Designing a minibinder for a heparinase II/III domain-containing protein

An exposed beta strand poses a double chemical problem: its backbone needs precisely aligned hydrogen-bond partners, while its side chains present an uneven surface of oily and polar groups. This site, on a heparinase II/III domain-containing protein from Rhizobiaceae, is built largely from strands. The structures and binding changes described here are all computed, not measured in a laboratory.

The target sequence is GGLESVTASHDGYLSAFGLVHERGIGVLNGGRMIRGRDRLSRTDGSDPEAGDTGVAVARFHIHPAVAIRQNSAREIFLTAPDGEIWLFACQDGELAVEEDIFFADPSGIRASQQLTVTFAIAQQPEIQWTFSRAN

The starting binder, 79 residues long, is GPYEEYYRNMSYLRRVVRRKVGEVKNITDPEERRRVARESRRELERLFREFGVIVTFNTDDPDIMFFLLLMALGSMPIL

Predicted structure:
């Protein structure tokens, strides 16, 4: 069929920040596109206060075997060991590739990488991002 | 701090989900696999509520459900 999706919300930030985090993820185009949305809101669903100076970082941990090349400020290419190429794109916030540590490898702890999207909560309480098959 | 407890809880929930994935993947009969996946979904929904997590599913495919669920439980720290 059409869009298949899961949405999860949690109140882990409520006591410290007064915010609820909601993440929705869907699969489209026969599995060739994953679309995601992350939103921070107050408990009544309204946007954070305009004076909030908080910064959020969405982190996407990438397996060590996946090669990563940042193509532009808004586009990052991922090459899987089987030759599949995926494009991560986000028009919101600031995208980066950062160092990471992979704990689940059979050979022990390995160096890896993560994708990050950093955004100012009051200015942009919601971000949208995609993973798309490029080949 | 408040982040440490949250991250421990989310890590625990993801580990439970991964265990359910393993259990369902071992089932070869498609009908039985779907039945067990639906039971696992209900158990997970109850567990998530204990941790302040509300999940809404718009999929009946077990593989898609678990994949999207693990992605949806990913981390987004506030600095």
């Amino acid at each position: 069929g059409g869009l298949e999706s899961v949405t999860a919300s949690h109140d882990g930030y409520l006591s410290a920040f007064g915010l609820v985090h909601e993440r929705g993820i869907g699969v489209l185009n026969g599995g060739r596109m994953i679309r995601g949305r992350d939103r921070l809101s107050r408990t009544d669903g309204s946007d954070p206060e305009a004076g909030d100076t908080g910064v959020a970082v969405a982190r996407f941990h990438i397996h060590p075997a996946v090669a990563i090349r940042q193509n532009s400020a808004r586009e990052i290419f991922l090459t899987a060991p089987d030759g599949e190429i995926w494009l991560f794109a986000c028009q919101d916030g600031e995208l980066a590739v950062e160092e990471d540590i992979f704990f689940a490898d059979p050979s022990g702890i390995r160096a890896s990488q993560q994708l990050t999207v950093t955004f100012a909560i009051a200015q942009q309480p919601e971000i949208q991002w995609t993973f798309s098959r490029a080949n | 701090g408040p982040y440490e407890e949250y991250y421990r809880n989310m890590s625990y929930l993801r580990r439970v989900v991964r265990r359910k994935v393993g259990e369902v993947k071992n089932i070869t009969d498609p009908e039985e696999r779907r039945r067990v996946a639906r039971e696992s979904r209900r158990e997970l929904e109850r567990l998530f509520r204990e941790f302040g997590v509300i999940v809404t599913f718009n999929t009946d495919d077990p593989d898609i459900m678990f994949f999207l669920l693990l992605m949806a439980l990913g981390s987004m720290p506030i600095l």

The binder's first strand pairs with target Ser5, Thr7 and Ser9, while its second strand and adjoining loops pair with target Val55, Val57 and Arg59. Its third helix covers target Ile25, Val27 and Ile34, and its first helix rests near target Tyr13. Each round alters the working design, meaning the best binder so far. Residues belong to the binder unless marked as the target's.

Is the combination of Ile64→Lys, Leu68→Phe and Ala72→Gly a gain or a loss for binding? Seemingly a large loss, with no reliable bound arrangement predicted. All three positions lie in the third helix, where Ile64 normally meets target Glu4 and Leu68 nestles against target Val6, Ile25 and Val27. Phenylalanine may crowd that patch and glycine may loosen the helix, but their effects cannot be separated.

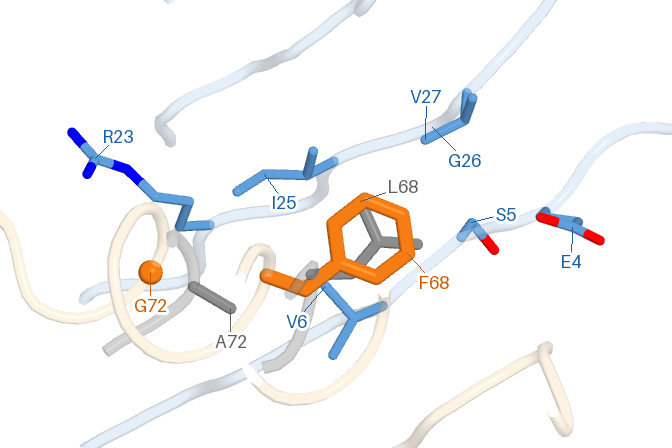
Leu68→Phe and Ala72→Gly near target Val6, Arg23, Ile25 and Val27, with old side chains gray, new ones orange and target residues blue. Only one of the repeated predictions is pictured each time, with dashes for its possible hydrogen bonds; the discussion ignores those that don't recur across predictions.

If the working design acquires Ile54→Thr, which way does binding move? Upward, the prediction says, and the substitution is kept. Either residue joins the first strand to target Ser9 through the backbone, while Pro77 newly leans on target Val57. Threonine keeps the branched shape that strands favor, and its hydroxyl may suit a polar neighbor better.

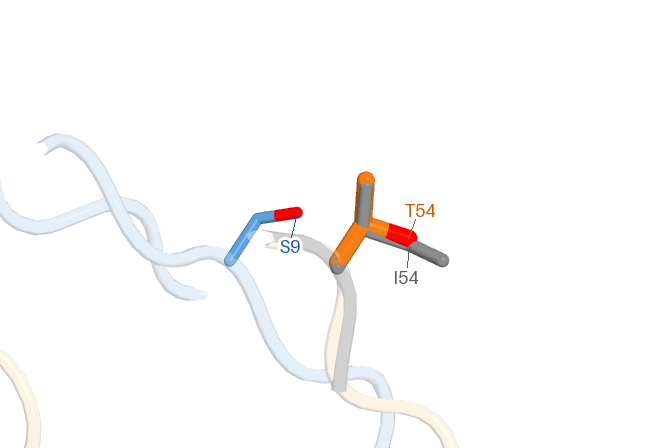
Ile54→Thr beside target Ser9.

Would Phe51→Tyr, Phe67→Ile and Pro77→Ile together be a gain or a loss? A predicted loss. Position 51 still only grazes target Asp11, and position 77 keeps its backbone bond to target Val57 but packs less against it. In the third helix, isoleucine gives up the contact between Phe67 and target Ile34, perhaps because it lacks the ring's reach.

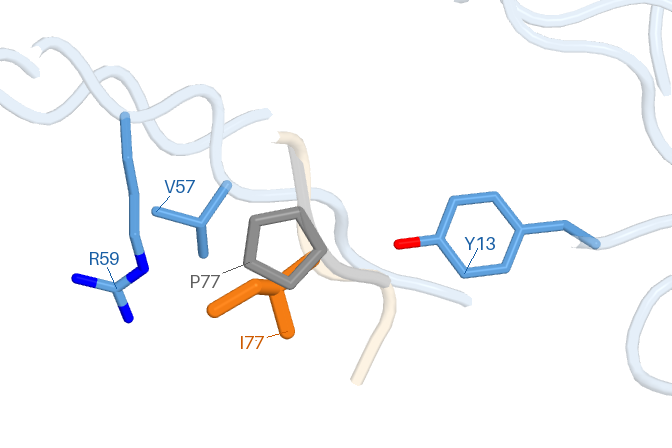
Pro77→Ile with target Tyr13, Val57 and Arg59.

Were the binder to carry Thr59→Val and Met76→Val, how would it fare? It is predicted to do better, so both are carried forward. In the loop, Val59 still touches target Glu4 but loses threonine's hydrogen bond. In the second strand, Val76 retains target His21, Ala58 and Phe119 while withdrawing from target Asp38 and Leu40. These lost contacts do not explain the gain, though valine's preference for strands might contribute.

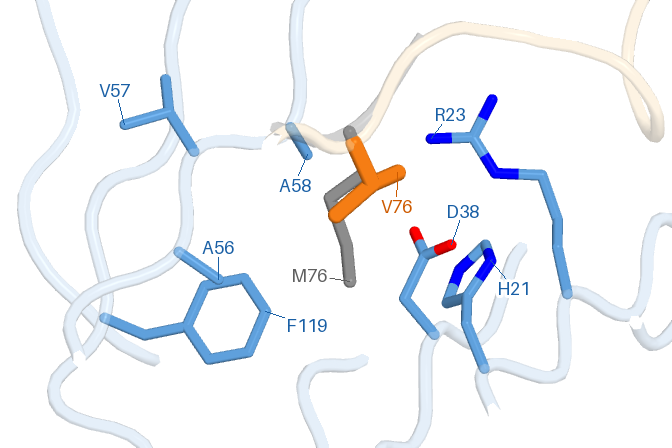
Met76→Val among target His21, Asp38, Ala58 and Phe119.

Is Leu69→Arg cause for hope or concern? Concern, as predicted binding falls sharply and no dependable complex emerges. Leu69 only brushes target Val6, so lost contact explains little. A long, charged side chain may instead disturb how the third helix sits within the binder.

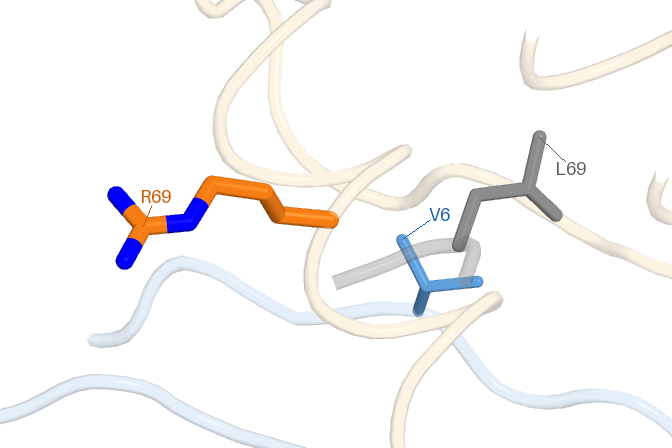
Leu69→Arg near target Val6, laid onto the earlier design's pose.

Do Gly52→Asp, Asp60→Lys and Ala72→Phe add up to a gain or a loss? Seemingly a large loss, and the modelled binder shifts position. Gly52 bonds to the backbone of target Asp11, whereas aspartate brings a like charge close to it. Phe72 presses on target Ala8 and Arg23, which alanine scarcely reaches, while position 60 stays peripheral. Repulsion and crowding could both help explain why Val76 loses target His21 and Ala58.

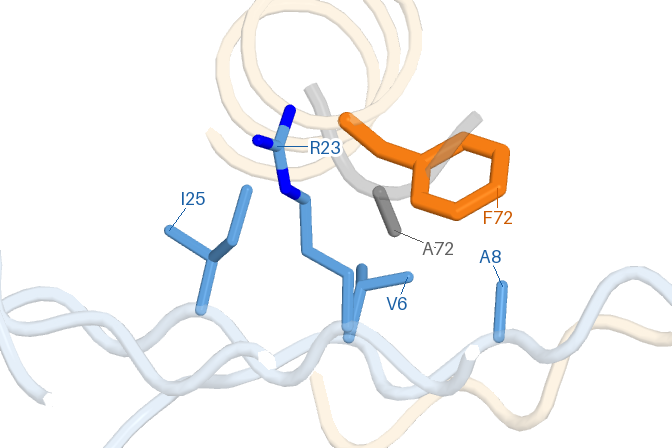
Ala72→Phe with target Val6, Ala8, Arg23 and Ile25.

Suppose the working design takes on Tyr6→Glu: where does binding go? Probably nowhere, as the prediction stays about level. Glutamate preserves this first-helix position's hydrogen bond to target His10 and its packing against target His10 and Tyr13, so the ring appears dispensable. The working design retains tyrosine.

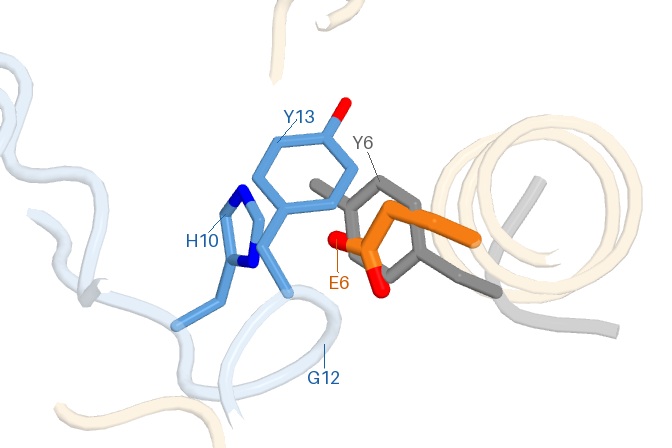
Tyr6→Glu beside target His10, Gly12 and Tyr13.

Would Thr56→Glu help or hinder binding? Neither, by the computation, and it is not adopted. This first-strand residue holds target Thr7 backbone to backbone, a bond available with either side chain.

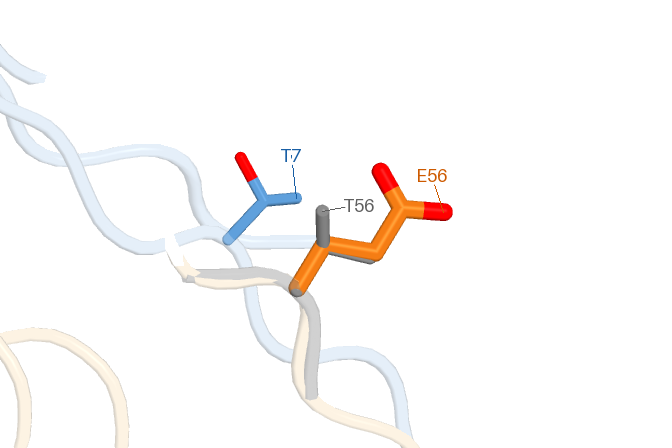
Thr56→Glu beside target Thr7.

How would a binder with Tyr6→Phe, Asp61→Ala and Leu68→Ile compare with the working design? It is expected to be far worse. Lacking a hydroxyl, Phe6 loses the hydrogen bond to target His10. Ile68 branches closer to the backbone than leucine and no longer reaches target Val27, and Met71 parts from target Trp129. Position 61 remains marginal, so a poorer seat for the third helix is one plausible cause.

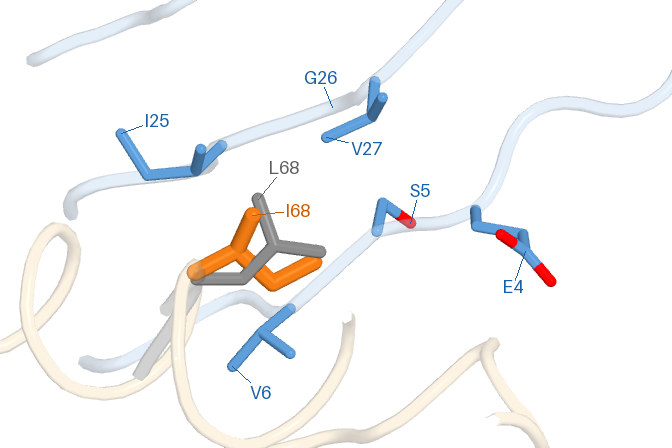
Leu68→Ile among target Ser5, Val6, Ile25 and Val27.

Should we welcome or worry about Val76→Met with Ile78→Glu? Worry, since binding is predicted to worsen. Ile78 lies against an oily cluster of target Tyr13, Phe17, Leu40 and Ile121. Glutamate leaves it for a salt bridge with target Arg59 and takes over Pro77's backbone bond to target Val57, while Met76 sits against target His10 and His21. The second strand appears to slip out of register, at a cost the salt bridge may not repay.

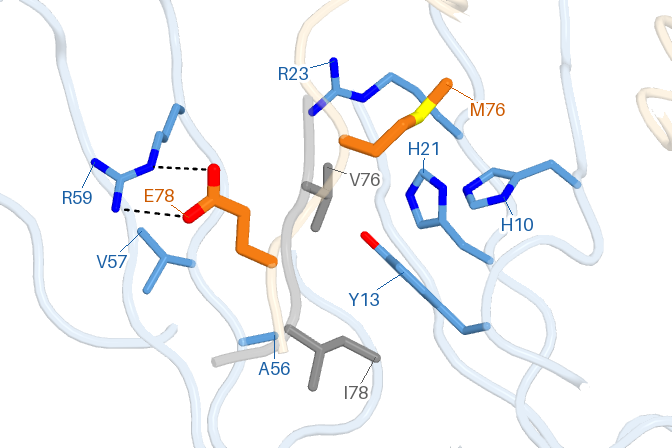
Val76→Met and Ile78→Glu with target His10, Tyr13, His21, Val57 and Arg59.

In your view, do Tyr6→Ile, Val59→Met and Ile78→Val make a gain or a loss? The prediction is a large loss. Ile6 cannot hydrogen-bond to target His10 through its side chain, and Met59 extends from target Glu4 to target Ser5 and Val6. Val78 leaves the oily cluster and pairs with target Val57, much as glutamate does, which hints that being nonpolar is not enough at position 78.

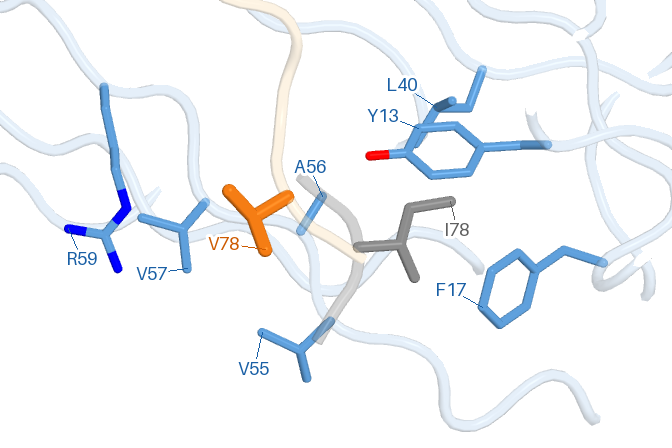
Ile78→Val with target Tyr13, Phe17, Leu40 and Val57.

If Tyr6→Glu, Ser75→Gly and Pro77→Tyr arrive together, which way does binding move? Upward in the prediction, and all three join the working design. Gly75 and Tyr77 preserve the backbone bonds to target Arg59 and Val57. Tyr77 lies against that arginine, a common pairing for aromatic rings, and Tyr3 gains a hydrogen bond to it. Glu6 keeps target Tyr13 but lets go of target His10. Since Tyr6→Glu alone is neutral, the benefit probably involves one or both of its companions.

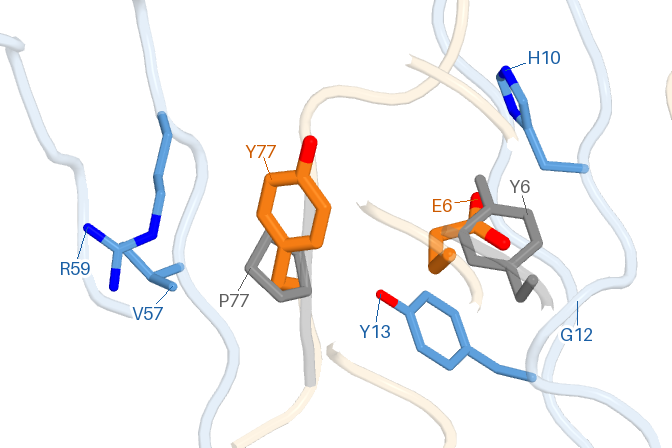
Pro77→Tyr and Tyr6→Glu with target His10, Tyr13, Val57 and Arg59.

Would Val76→His be a gain or a loss? A large predicted loss. In the current working design, Val76 touches target His21, Asp38, Ala58 and Phe119. Histidine exchanges target Asp38 and Phe119 for packing against target Tyr13, and Tyr3 loses its bond to target Arg59. A rigid, polar ring seems ill suited to this partly oily pocket.

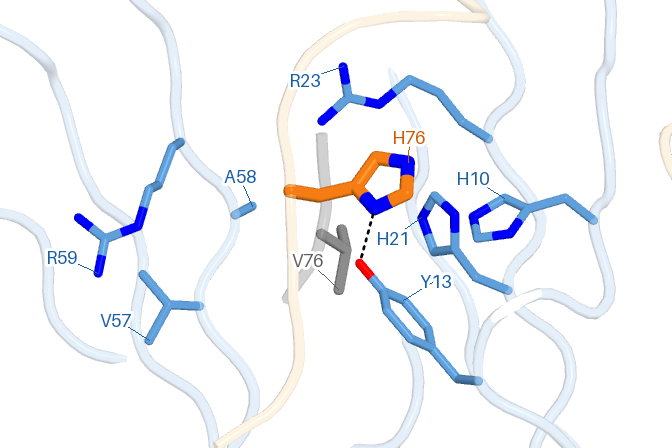
Val76→His among target His10, Tyr13, His21 and Ala58.

Were the binder to carry Val76→Leu, how would it fare? Its computed binding is on a par with the working design, so valine stays. Leucine keeps target His21, Ala58 and Phe119 and reaches target Leu40 and Ala56, but the backbone bonds from Ala72 and Gly74 to target His10 disappear. The pocket seems to accept a somewhat larger aliphatic group without net benefit.

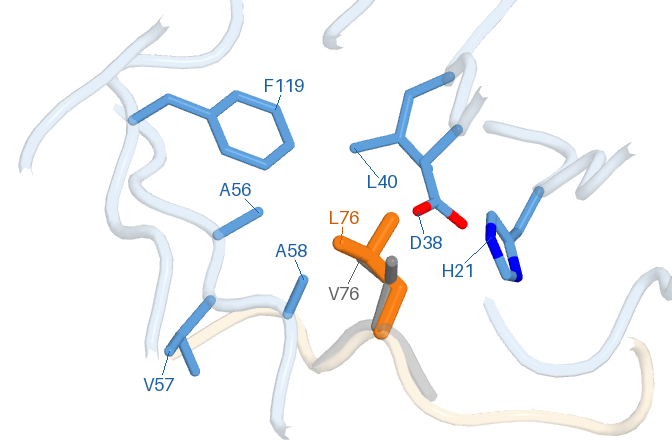
Val76→Leu among target His21, Leu40, Ala56, Ala58 and Phe119.

Do Thr54→Asn and Val76→Tyr warrant hope or concern? Concern, for predicted binding drops steeply. Asn54 maintains the backbone bond to target Ser9, but Tyr76 gives up valine's pocket contacts and merely skims target Val57, Ala58 and Arg59. The ring is probably too large, although asparagine may also weaken the first strand.

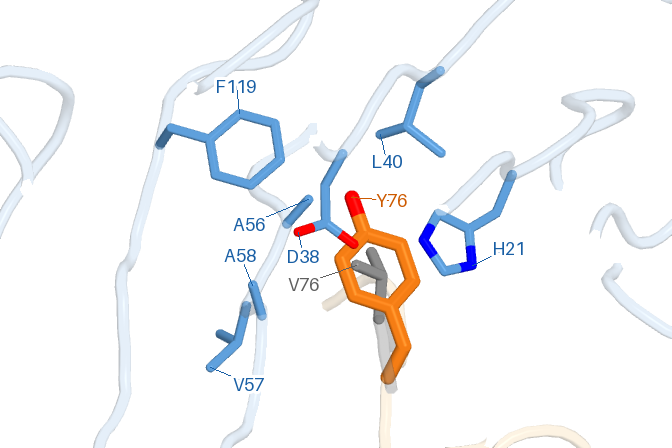
Val76→Tyr with target His21, Asp38, Val57, Ala58 and Phe119.

What do you make of Gly52→Asn, Leu68→Val and Ala72→Tyr, a gain or a loss? As modelled, a large loss. Asn52 keeps the backbone bond to target Asp11. Val68 holds target Val6 and Ile25 but falls short of target Glu4, Ser5 and Val27, while Tyr72 trades alanine's backbone bond to target His10 for contact with target Ala8 and Arg23. Shrinking one side chain and enlarging another a turn away may tilt the third helix.

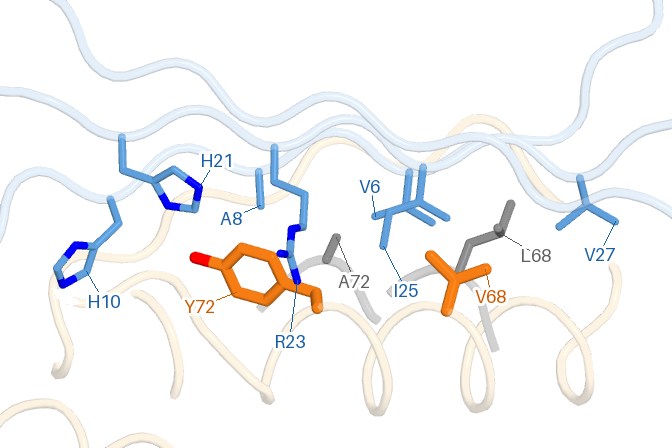
Leu68→Val and Ala72→Tyr with target Val6, Ala8, Arg23, Ile25 and Val27.

If the working design acquires Val76→Met and Tyr77→Ile, where does binding go? Far downward, by the prediction. Met76 adds target Leu40 and Ala56 to valine's contacts, and Ile77 still meets target Val57 and Arg59, so local packing does not explain the drop. Elsewhere, Ala72 and Gly74 lose target His10 and Pro2 loses target Phe17, suggesting a disturbed fit around the strand.

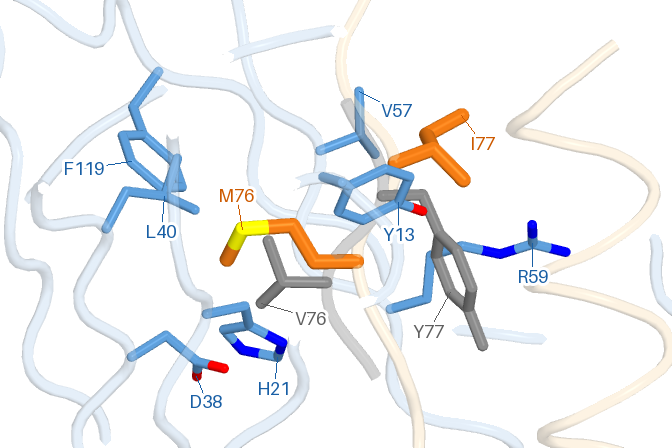
Val76→Met and Tyr77→Ile with target His21, Leu40, Val57, Arg59 and Phe119.

Would Leu69→Phe with Tyr77→Leu be a gain or a loss? A large computed loss. Phe69 makes no lasting target contact, and Leu77 keeps the backbone bond to target Val57 but loses tyrosine's packing against target Arg59. The first helix also appears to move, with Pro2 leaving target Ala16 and Phe17 and Tyr7 reaching target His61. Either substitution could be responsible.

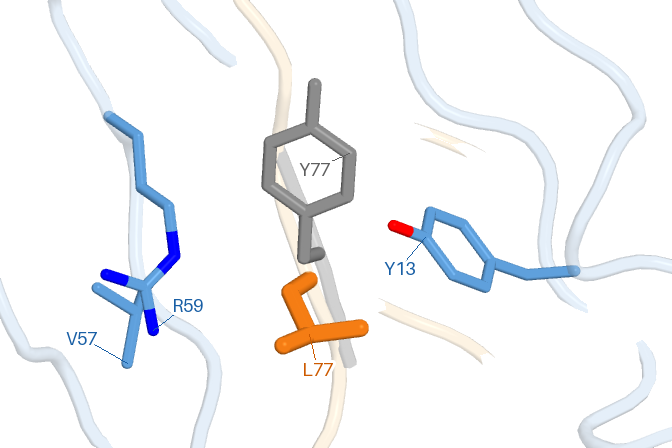
Tyr77→Leu beside target Tyr13, Val57 and Arg59.

How would the binder fare with Val53→Thr, Val59→Ile and Leu69→Val? Far worse, according to the prediction. Positions 53 and 59 still touch target His10 and Glu4 respectively, while Val69 loses leucine's faint contact with target Val6. Farther off, Phe57, Ile64 and Met71 separate from target Val6, Glu4 and Ile25. Valine is a poorer helix former than leucine and may unsettle the third helix, though this round does not isolate it.

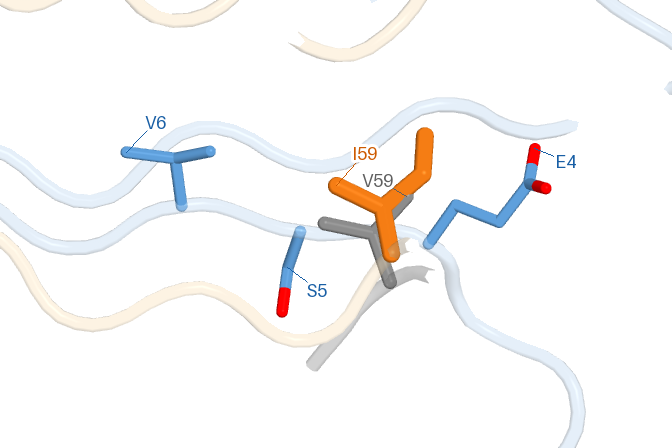
Val59→Ile beside target Glu4, Ser5 and Val6.

The best design overall emerges from the twelfth round and carries Tyr6→Glu, Ile54→Thr, Thr59→Val, Ser75→Gly, Met76→Val and Pro77→Tyr. It is predicted to bind far better than the starting binder, with a confidently modelled interface.

Its sequence is GPYEEEYRNMSYLRRVVRRKVGEVKNITDPEERRRVARESRRELERLFREFGVTVTFNVDDPDIMFFLLLMALGGVYIL

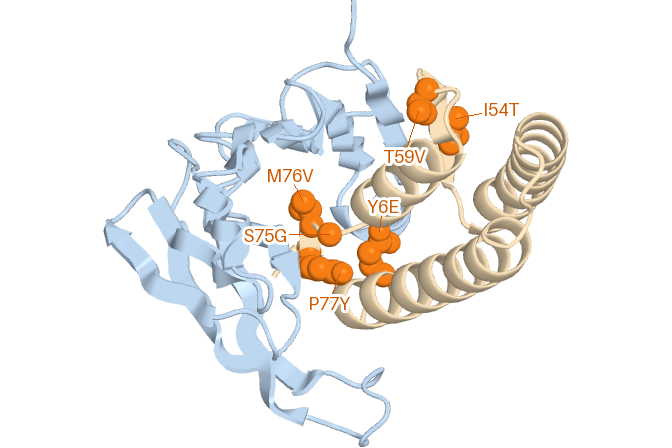
The whole final complex, with the target pale blue, the binder pale orange and side chains that differ from the start as orange spheres.

For this target, the predictions favor a binder that keeps two runs of backbone pairing, at positions 52 to 58 and 75 to 79. Along the first, they prefer threonine to isoleucine at 54 and accept threonine or glutamate at 56. Along the second, they favor valine or leucine at 76, facing target Ala58 and Phe119, and isoleucine at 78 against the oily cluster around target Phe17 and Leu40. Tyr77 beside target Arg59, Gly75 and Val59 all belong to favored combinations, though none is tested alone. Position 6 accepts tyrosine or glutamate.

Between the strands, the predictions favor leaving the third helix intact, with Phe67, Leu68 and Met71 covering the target's nonpolar patch, leucine at 69 and a small alanine at 72. They argue most directly against arginine at 69 and histidine at 76. On evidence from combined substitutions, they also discourage replacing Leu68, placing bulky rings at 72 or 76, shortening or charging position 78, and setting an acid next to target Asp11.